The target was PTS sugar transporter subunit IIA from Planctomycetota.

Target sequence: MILTQILHPNCVKVPVENSEKEAVITELIDLLDSNGLFSDRDVALDAVLTRERTRSTGIGAGIAIPHGKCNAVKELIMAIGIAREPIEFDSVDGKPVKILIFLVSPANQTGPHIQALAAISKLMLNEEFKQKLEQAVSADEVYKLLNEIDN

Starting nanobody sequence: QVQLQESGGGLVQPGGSLRLSCAASGFTSNALQMSWVRQAPGEGREWVSAISDDGESTYYADSVKGRFTIARDNVKNTLYLLMDSLKSDDTAVYYCARLEIDPETDDLRVIWGQGTQVTVSS

Structure prediction before any mutation:
């Protein structure tokens, strides 16, 4: 999976403005929506919030992957948010989140959805890359870092 | 459904070593990574180490770097944690955790083992 093919260049926010879990989810949904990526913003938001409320997507080491499946998108899309104030996310390791990698996919595209989750989970194990993301000061820097990993 | 069973815990002196094992049984084709997570009494969970499904990416918490080694045996479907130079603050219950895609819902989930006690005491 090449992550820069599903990340819209304008869908990176450094830093995110909110420090509360559901507020930052809403913020990143609104970033995606402002770029014309949803046919129904409320459907996409509800899908991601409902998924997050079932079980936290904070998978440890400061990373969360908020995600949802809905018919408000035509293709798998991604956004990235970097937090300056770490966000309480009820993560599996009890640590707050600094990196949010957001995924929304059509209900009928299970393959790309699974491939993206797998690629992100493997990428999160790279500590050098994570440190560079946490220290990024702009959206362009984040996109460049991801593009270097994708080659 | 996948079940995880840890073993290899016990009482050990400071500076000692232990090898933890986590046997996975059941259907395993949707794994993304395997992890060791520990919880000391009265504390939150600490994600100690993780390894990707293909074994090529690893993670270690700063508190254990250079002392612990994660490894997997895909033939036996077993995850290991080799713990060297143990300290009293390594005392905890160690859980095996599996991050996977649930085949029924196509969604991310974590499967936990029951845990194995490690006690480091002088």
């Amino acid at each position: 999976m090449i992550l820069t093919q599903i990340l819209h260049p304008n869908c990176v926010k450094v830093p995110v403005e909110n420090s509360e879990k559901e507020a930052v989810i809403t913020e990143l949904i609104d970033l995606l929506d402002s770029n014309g990526l949803f046919s129904d913003r409320d459907v996409a938001l509800d899908a991601v919030l409902t998924r997050e409320r079932t079980r936290s997507t904070g998978i440890g080491a400061g990373i969360a992957i908020p995600h949802g499946k809905c018919n408000a998108v035509k293709e798998l899309i991604m956004a990235i948010g970097i937090a300056r104030e770490p966000i309480e996310f009820d993560s599996v390791d009890g640590k707050p989140v600094k990196i949010l990698i957001f995924l929304v996919s059509p209900a009928n595209q299970t393959g790309p959805h699974i491939q993206a989750l797998a690629a992100i989970s493997k990428l999160m194990l790279n500590e050098e890359f994570k440190q560079k993301l946490e220290q990024a000061v702009s959206a362009d820097e984040v996109y460049k870092l991801l593009n270097e990993i994708d080659n | 459904q996948v079940q995880l069973q840890e073993s290899g815990g016990g009482l050990v002196q400071p500076g000692g070593s232990l090898r933890l094992s986590c046997a996975a049984s059941g259907f395993t084709s949707n794994a993304l990574q395997m992890s060791w997570v520990r919880q000391a009494p009265g504390e939150g969970r600490e994600w100690v180490s993780a390894i990707s499904d293909d074994g090529e990416s690893t993670y270690y918490a700063d508190s254990v770097k250079g002392r612990f080694t994660i490894a997997r045996d895909n033939v036996k479907n077993t995850l290991y944690l080799l713990m060297d130079s143990l300290k009293s603050d390594d005392t905890a219950v160690y859980y095996c955790a599996r991050l996977e895609i649930d085949p029924e819902t196509d969604d991310l989930r974590v499967i936990w083992g029951q845990g194995t006690q490690v006690t480091v005491s002088s």

All structures and binding outcomes described here were predicted by computation, and none was checked by experiment.

## Mutant 1: D106G

Following D106G in CDR3, predicted binding was enhanced. The binder's Asp106 had formed a salt bridge with target Lys69 and had both touched and hydrogen-bonded to Thr110. Glycine gave these up, but its backbone bonded to target His113, and that of binder Leu108 to target His67. Removing the aspartate may have let the loop settle more favorably. This mutant became the parent, the design on which further substitutions were made.

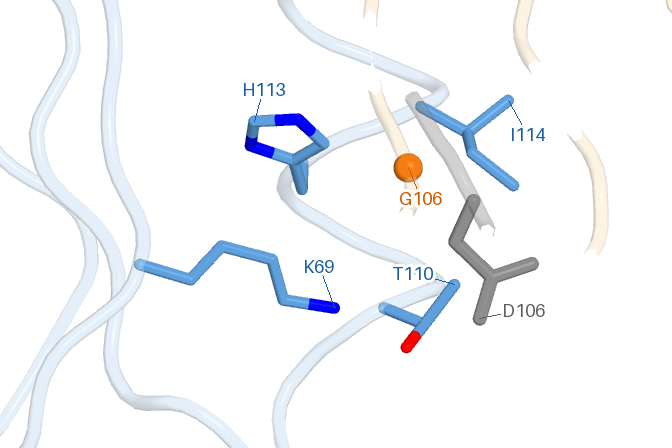
D106G with target Lys69, Thr110, His113 and Ile114, showing the old side chain in gray, the new residue in orange and the target's residues in blue. In every panel, a dashed line is a polar contact in that particular model; only those that persist from model to model count as bonds in the text.

## Mutant 2: L99I

With L99I in CDR3, the modelled complex seemed more loosely bound. Either isomer rested against target Ile59, which now also met binder Trp47. The contacts did not explain the decline, and leucine was kept.

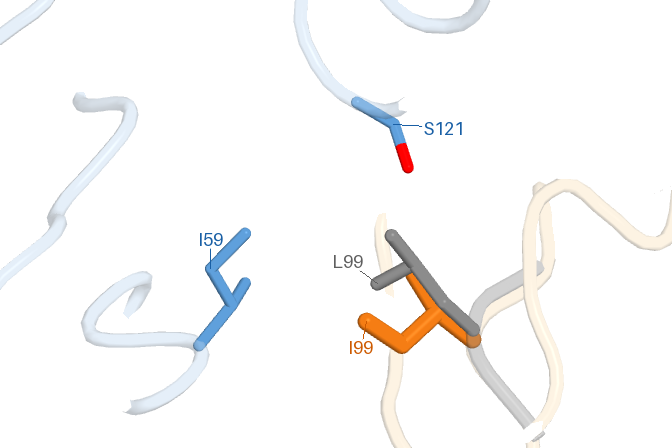
L99I beside target Ile59 and Ser121.

## Mutant 3: T105E

T105E in CDR3 was a predicted loss for binding. Threonine had only grazed target Lys69, and glutamate found no lasting partner. Binder Asp107 gained a hydrogen bond to target His67, but the binder lost those from Gly106 to target His113 and from Arg45 to target Val92, suggesting a disturbance beyond the substituted site. The parent was retained.

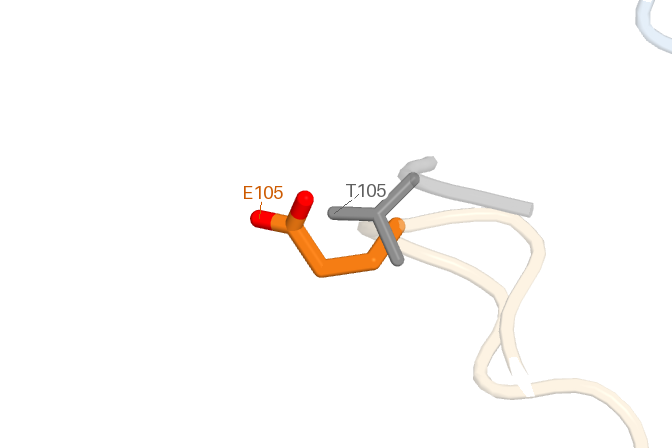
T105E, with no target residue near enough to be drawn.

## Mutant 4: S52E

Following S52E in CDR2, predicted binding was sharply reduced. Serine had scarcely reached target Lys122 and Leu125, whereas glutamate pressed against both. The salt bridge to Lys122 passed from binder Asp54 to Asp53, and binder Leu32 left target Leu117 and Ser121. The longer side chain probably crowded the site, and it was not kept.

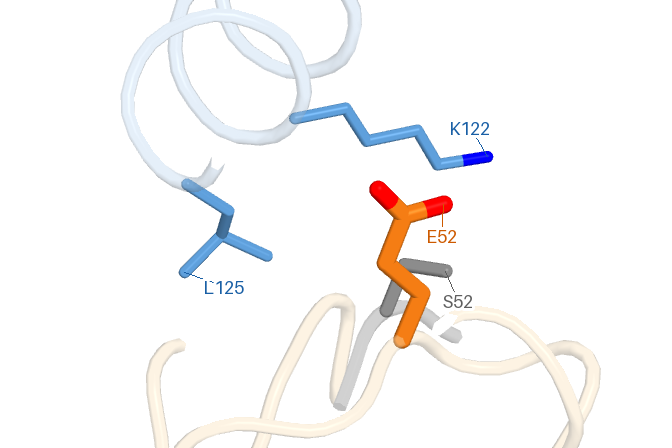
S52E beside target Lys122 and Leu125.

## Mutant 5: N30I

With N30I in CDR1, the modelled complex seemed much more tightly bound. Asparagine had made no persistent contact, but isoleucine lay against target Ile114, plausibly shielding nonpolar surface from water. Elsewhere, binder Asp107 gained a salt bridge to target Arg55, while binder Arg45 lost its hydrogen bond to the target's Val92 backbone. N30I joined D106G in the parent.

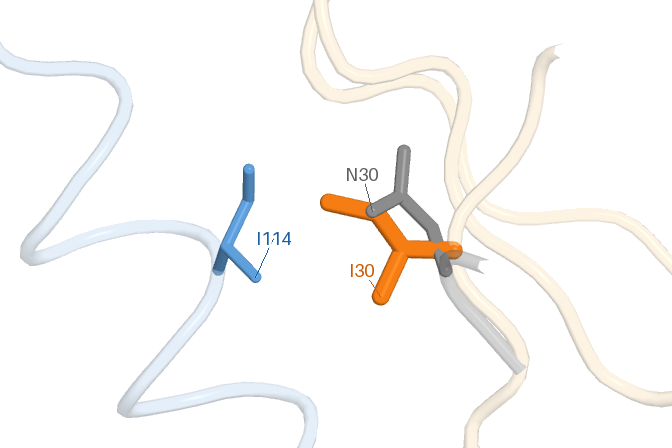
N30I beside target Ile114.

## Mutant 6: L99I

L99I, made in the new parent, was again a predicted loss for binding. Contact with target Ile59 persisted and binder Gln33 gained a hydrogen bond to target Ser121, but binder Leu108 withdrew from target Ile65 and His67. Branching nearer the backbone may have suited CDR3 poorly in both parents. Leucine stayed.

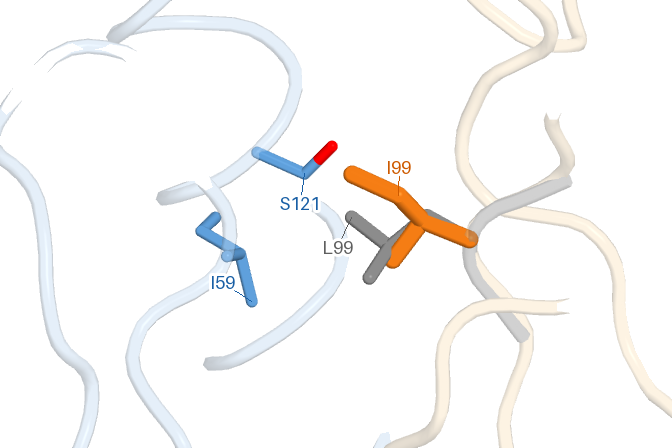
L99I with target Ile59 and Ser121.

## Mutant 7: Q33R

Following Q33R in CDR1, predicted binding was essentially unaltered. Arginine leaned on target Leu125 as glutamine had, presumably through the methylene groups both possess, and its charge found no partner. A backbone hydrogen bond from binder Leu108 switched from target His67 to Arg55. The parent was unchanged.

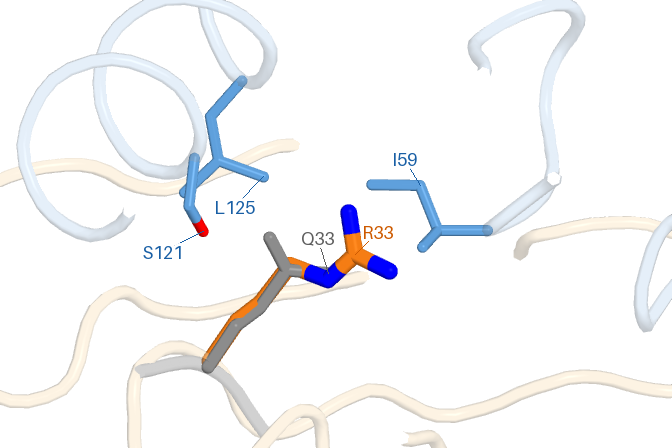
Q33R among target Ile59, Ser121 and Leu125.

## Mutant 8: E104D

With E104D in CDR3, the modelled complex seemed about as tightly bound. Both acids merely brushed target Lys69 and Thr110, so shortening the side chain while preserving its charge apparently mattered little. Glutamate was kept.

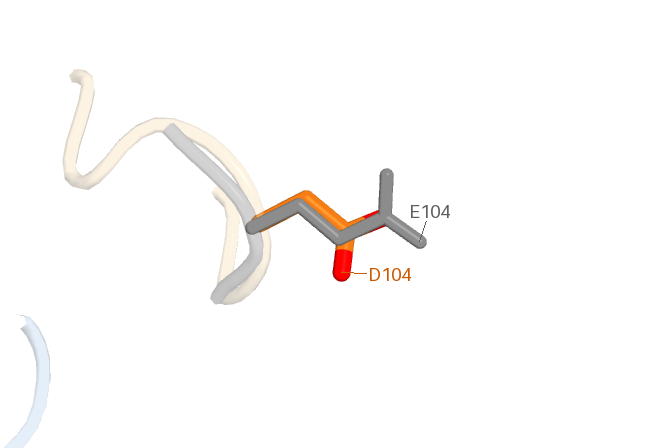
E104D, with no target residue within drawing range.

## Mutant 9: G106T

G106T in CDR3 was predicted to be roughly binding-neutral. Threonine made contact with target Lys69, Thr110, His113 and Ile114, but both backbone hydrogen bonds that had come with glycine disappeared. The added packing may have offset their loss, so the position seemed able to accommodate a small uncharged side chain. Glycine remained.

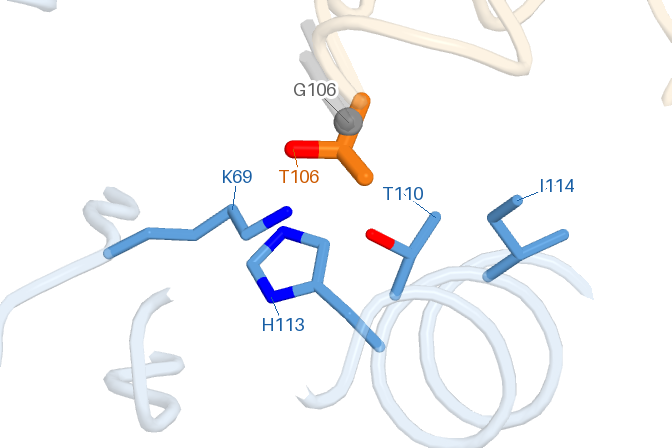
G106T among target Lys69, Thr110, His113 and Ile114.

## Mutant 10: Y59L

Following Y59L in CDR2, predicted binding was reduced. Leucine preserved the contacts with target Leu125 and Glu127, and binder Lys65 gained a salt bridge to the latter. However, the binder's framework Trp47 lost its contact with target Gly60 and its hydrogen bond to Asp93, and binder Ser57 left target Lys122. The aromatic ring, which may have braced these neighbors, was retained.

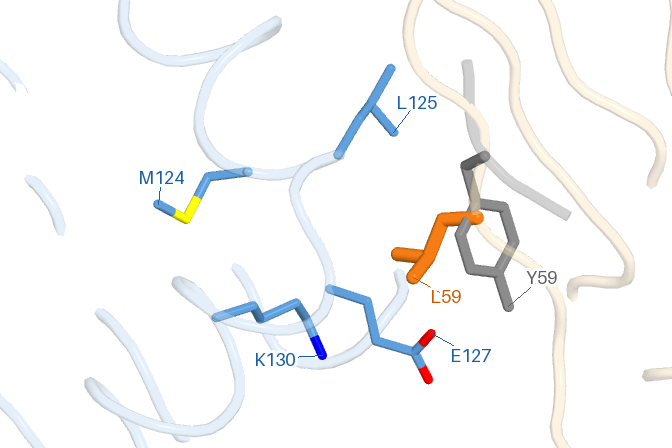
Y59L near target Met124, Leu125, Glu127 and Lys130.

## Mutant 11: Y59Q

With Y59Q, the modelled complex seemed far more loosely bound. Glutamine still touched target Leu125 and hydrogen-bonded to Glu127, yet binder Trp47 and Ser57 suffered the same losses as with leucine. A flexible polar side chain appeared to replace the ring even less well than an aliphatic one. Tyrosine stayed.

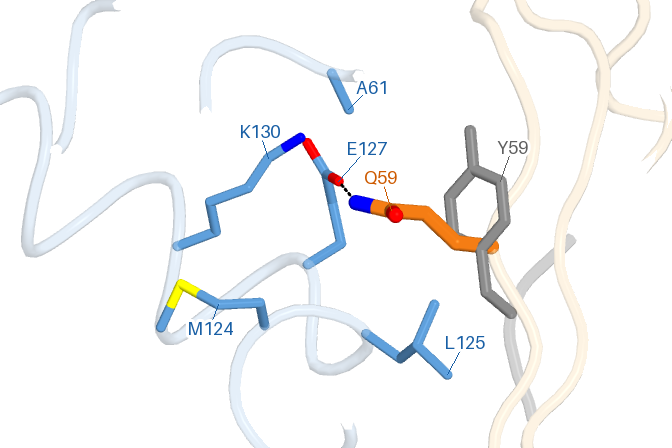
Y59Q near target Ala61, Met124, Leu125, Glu127 and Lys130.

## Mutant 12: I101A

I101A in CDR3 was a predicted gain for binding. Isoleucine had reached target Ile114 and Leu117, and alanine reached only Ile114. Binder Gly106 also lost its bond to target His113, but new hydrogen bonds joined binder Gln33 to the target's Ser121 backbone, and the backbones of binder Glu104 and Leu108 to target Thr110 and Arg55, respectively. The smaller residue may have allowed the loops to reseat. I101A was carried into the parent.

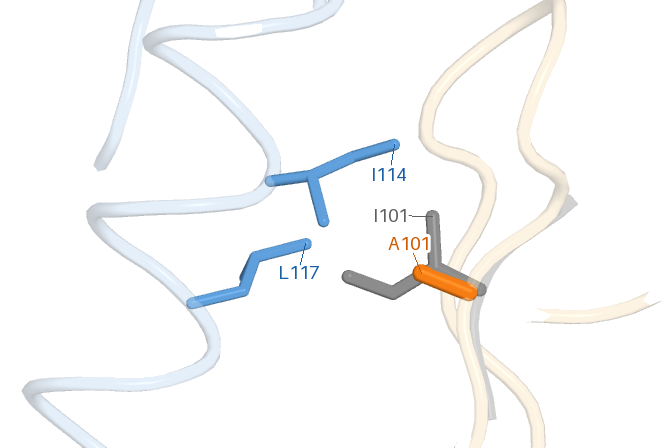
I101A beside target Ile114 and Leu117.

## Mutant 13: Q33F

Following Q33F in CDR1, predicted binding was reduced. Phenylalanine lay against target Ser121 and Leu125 but could not reproduce glutamine's hydrogen bond. Binder Trp47 also parted from target Ala61, and binder Ser52 from target Lys122, suggesting that the rigid ring displaced its neighbors. Glutamine was kept.

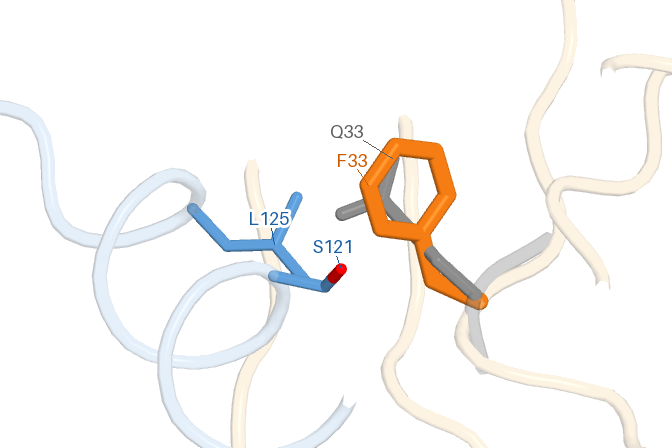
Q33F beside target Ser121 and Leu125.

## Mutant 14: L32Y

With L32Y in CDR1, the modelled complex seemed much more loosely bound. Tyrosine kept leucine's contacts with Leu117 and Ala118 on a target helix, and added packing against Ile114 and a hydrogen bond to its backbone. Meanwhile, binder Ala101 lost touch with that isoleucine, and binder Gln33 and Trp47 lost their hydrogen bonds to the target. The ring was probably too large for the space, and the parent stood.

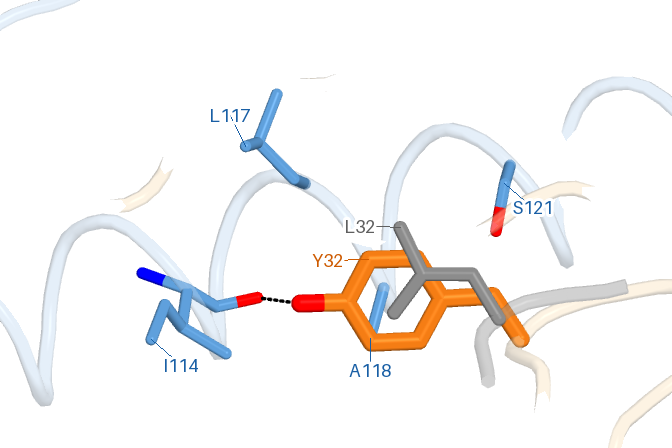
L32Y among target Ile114, Leu117, Ala118 and Ser121.

## Mutant 15: Q33R

Q33R, now in the parent carrying Ala101, was again about neutral for predicted binding and was not adopted. Arginine maintained contact with target Leu125 but gave up the hydrogen bond to the Ser121 backbone. That bond thus seemed dispensable, pointing to shape as the likelier difficulty with phenylalanine.

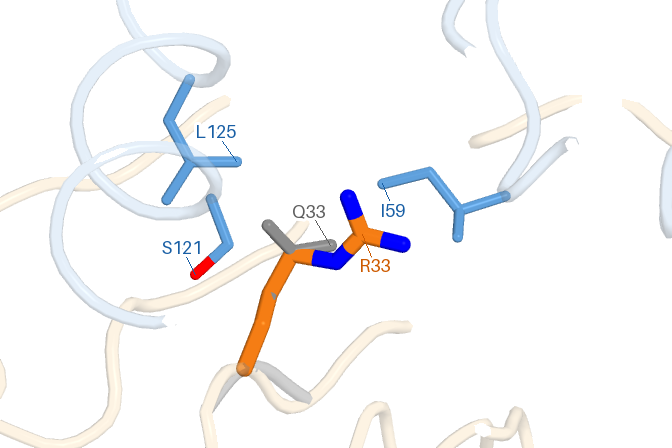
Q33R with target Ile59, Ser121 and Leu125.

## Mutant 16: S52E

Following S52E in this parent, predicted binding was once more greatly reduced. Serine had touched target Lys122; glutamate added a salt bridge to it and reached Leu125. Yet binder Trp47 came away from target Gly60 and Ala61, and binder Gln33 lost its bond to target Ser121. Complementary charge apparently could not compensate for crowding, so serine remained.

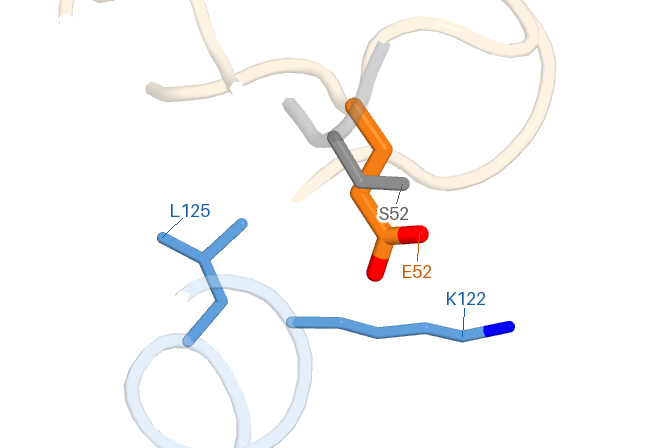
S52E with target Lys122 and Leu125.

## Mutant 17: L108R

With L108R in CDR3, the modelled complex seemed far more loosely bound. Leucine had nestled among target Ile59, Ile65, His67 and Leu117. Arginine preserved the backbone hydrogen bonds to target Arg51 and Arg55 and bonded to the Thr57 backbone, but it abandoned Ile65 and His67 and brought positive charge close to Arg51. Repulsion and poorer nonpolar packing probably both contributed. Leucine was retained.

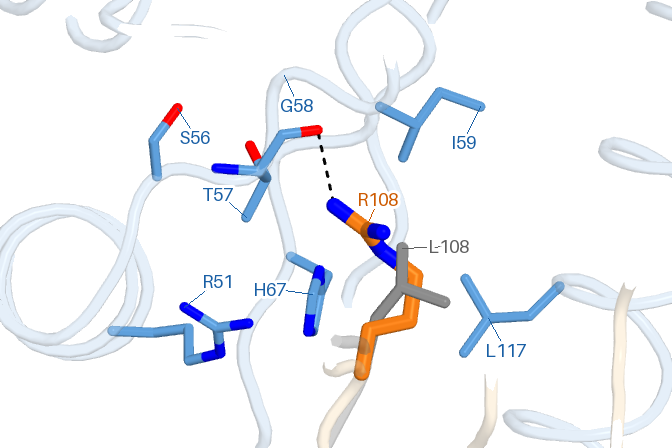
L108R among target Arg51, Thr57, Ile59, His67 and Leu117.

## The final design and the target's preferences

Mutant 12, carrying N30I, I101A and D106G, was the best design overall. Its interface was modelled with confidence, and its predicted binding was far better than that of the starting nanobody.

Final sequence: QVQLQESGGGLVQPGGSLRLSCAASGFTSIALQMSWVRQAPGEGREWVSAISDDGESTYYADSVKGRFTIARDNVKNTLYLLMDSLKSDDTAVYYCARLEADPETGDLRVIWGQGTQVTVSS

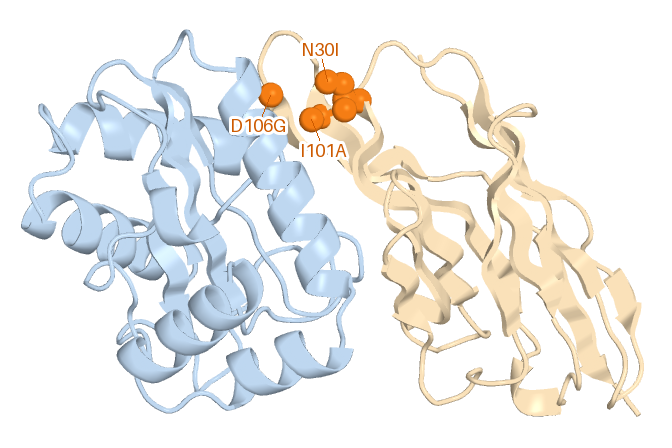
The whole final complex, with the target in pale blue, the binder in pale orange and the side chains that differ from the start as orange spheres.

The predictions favored well-fitted aliphatic side chains against the target's nonpolar surface: binder Ile30 and a small Ala101 on target Ile114, binder Leu32 on target Leu117 and Ala118, and binder Leu99 and Leu108 around target Ile59. Aromatic residues extended the interface, with binder Tyr59 on target Leu125 and Glu127, and binder Trp47 on target Gly60, Ala61 and Asp93. Acids on the binder met the target's positive charges, Asp54 and Glu56 pairing with Lys122 and Asp107 with Arg51 and Arg55, although these acids and Trp47 were never varied.

The models also favored a small serine at binder position 52, glycine or threonine at 106, and a flexible polar residue at 33. They disfavored glutamate at 52 or 105, the aromatic rings tried at 32 and 33, isoleucine at 99, removal of the ring at 59 and arginine at 108. A new hydrogen bond or salt bridge was generally not enough to improve predicted binding when the side chain that supplied it cost the neighboring residues their contacts.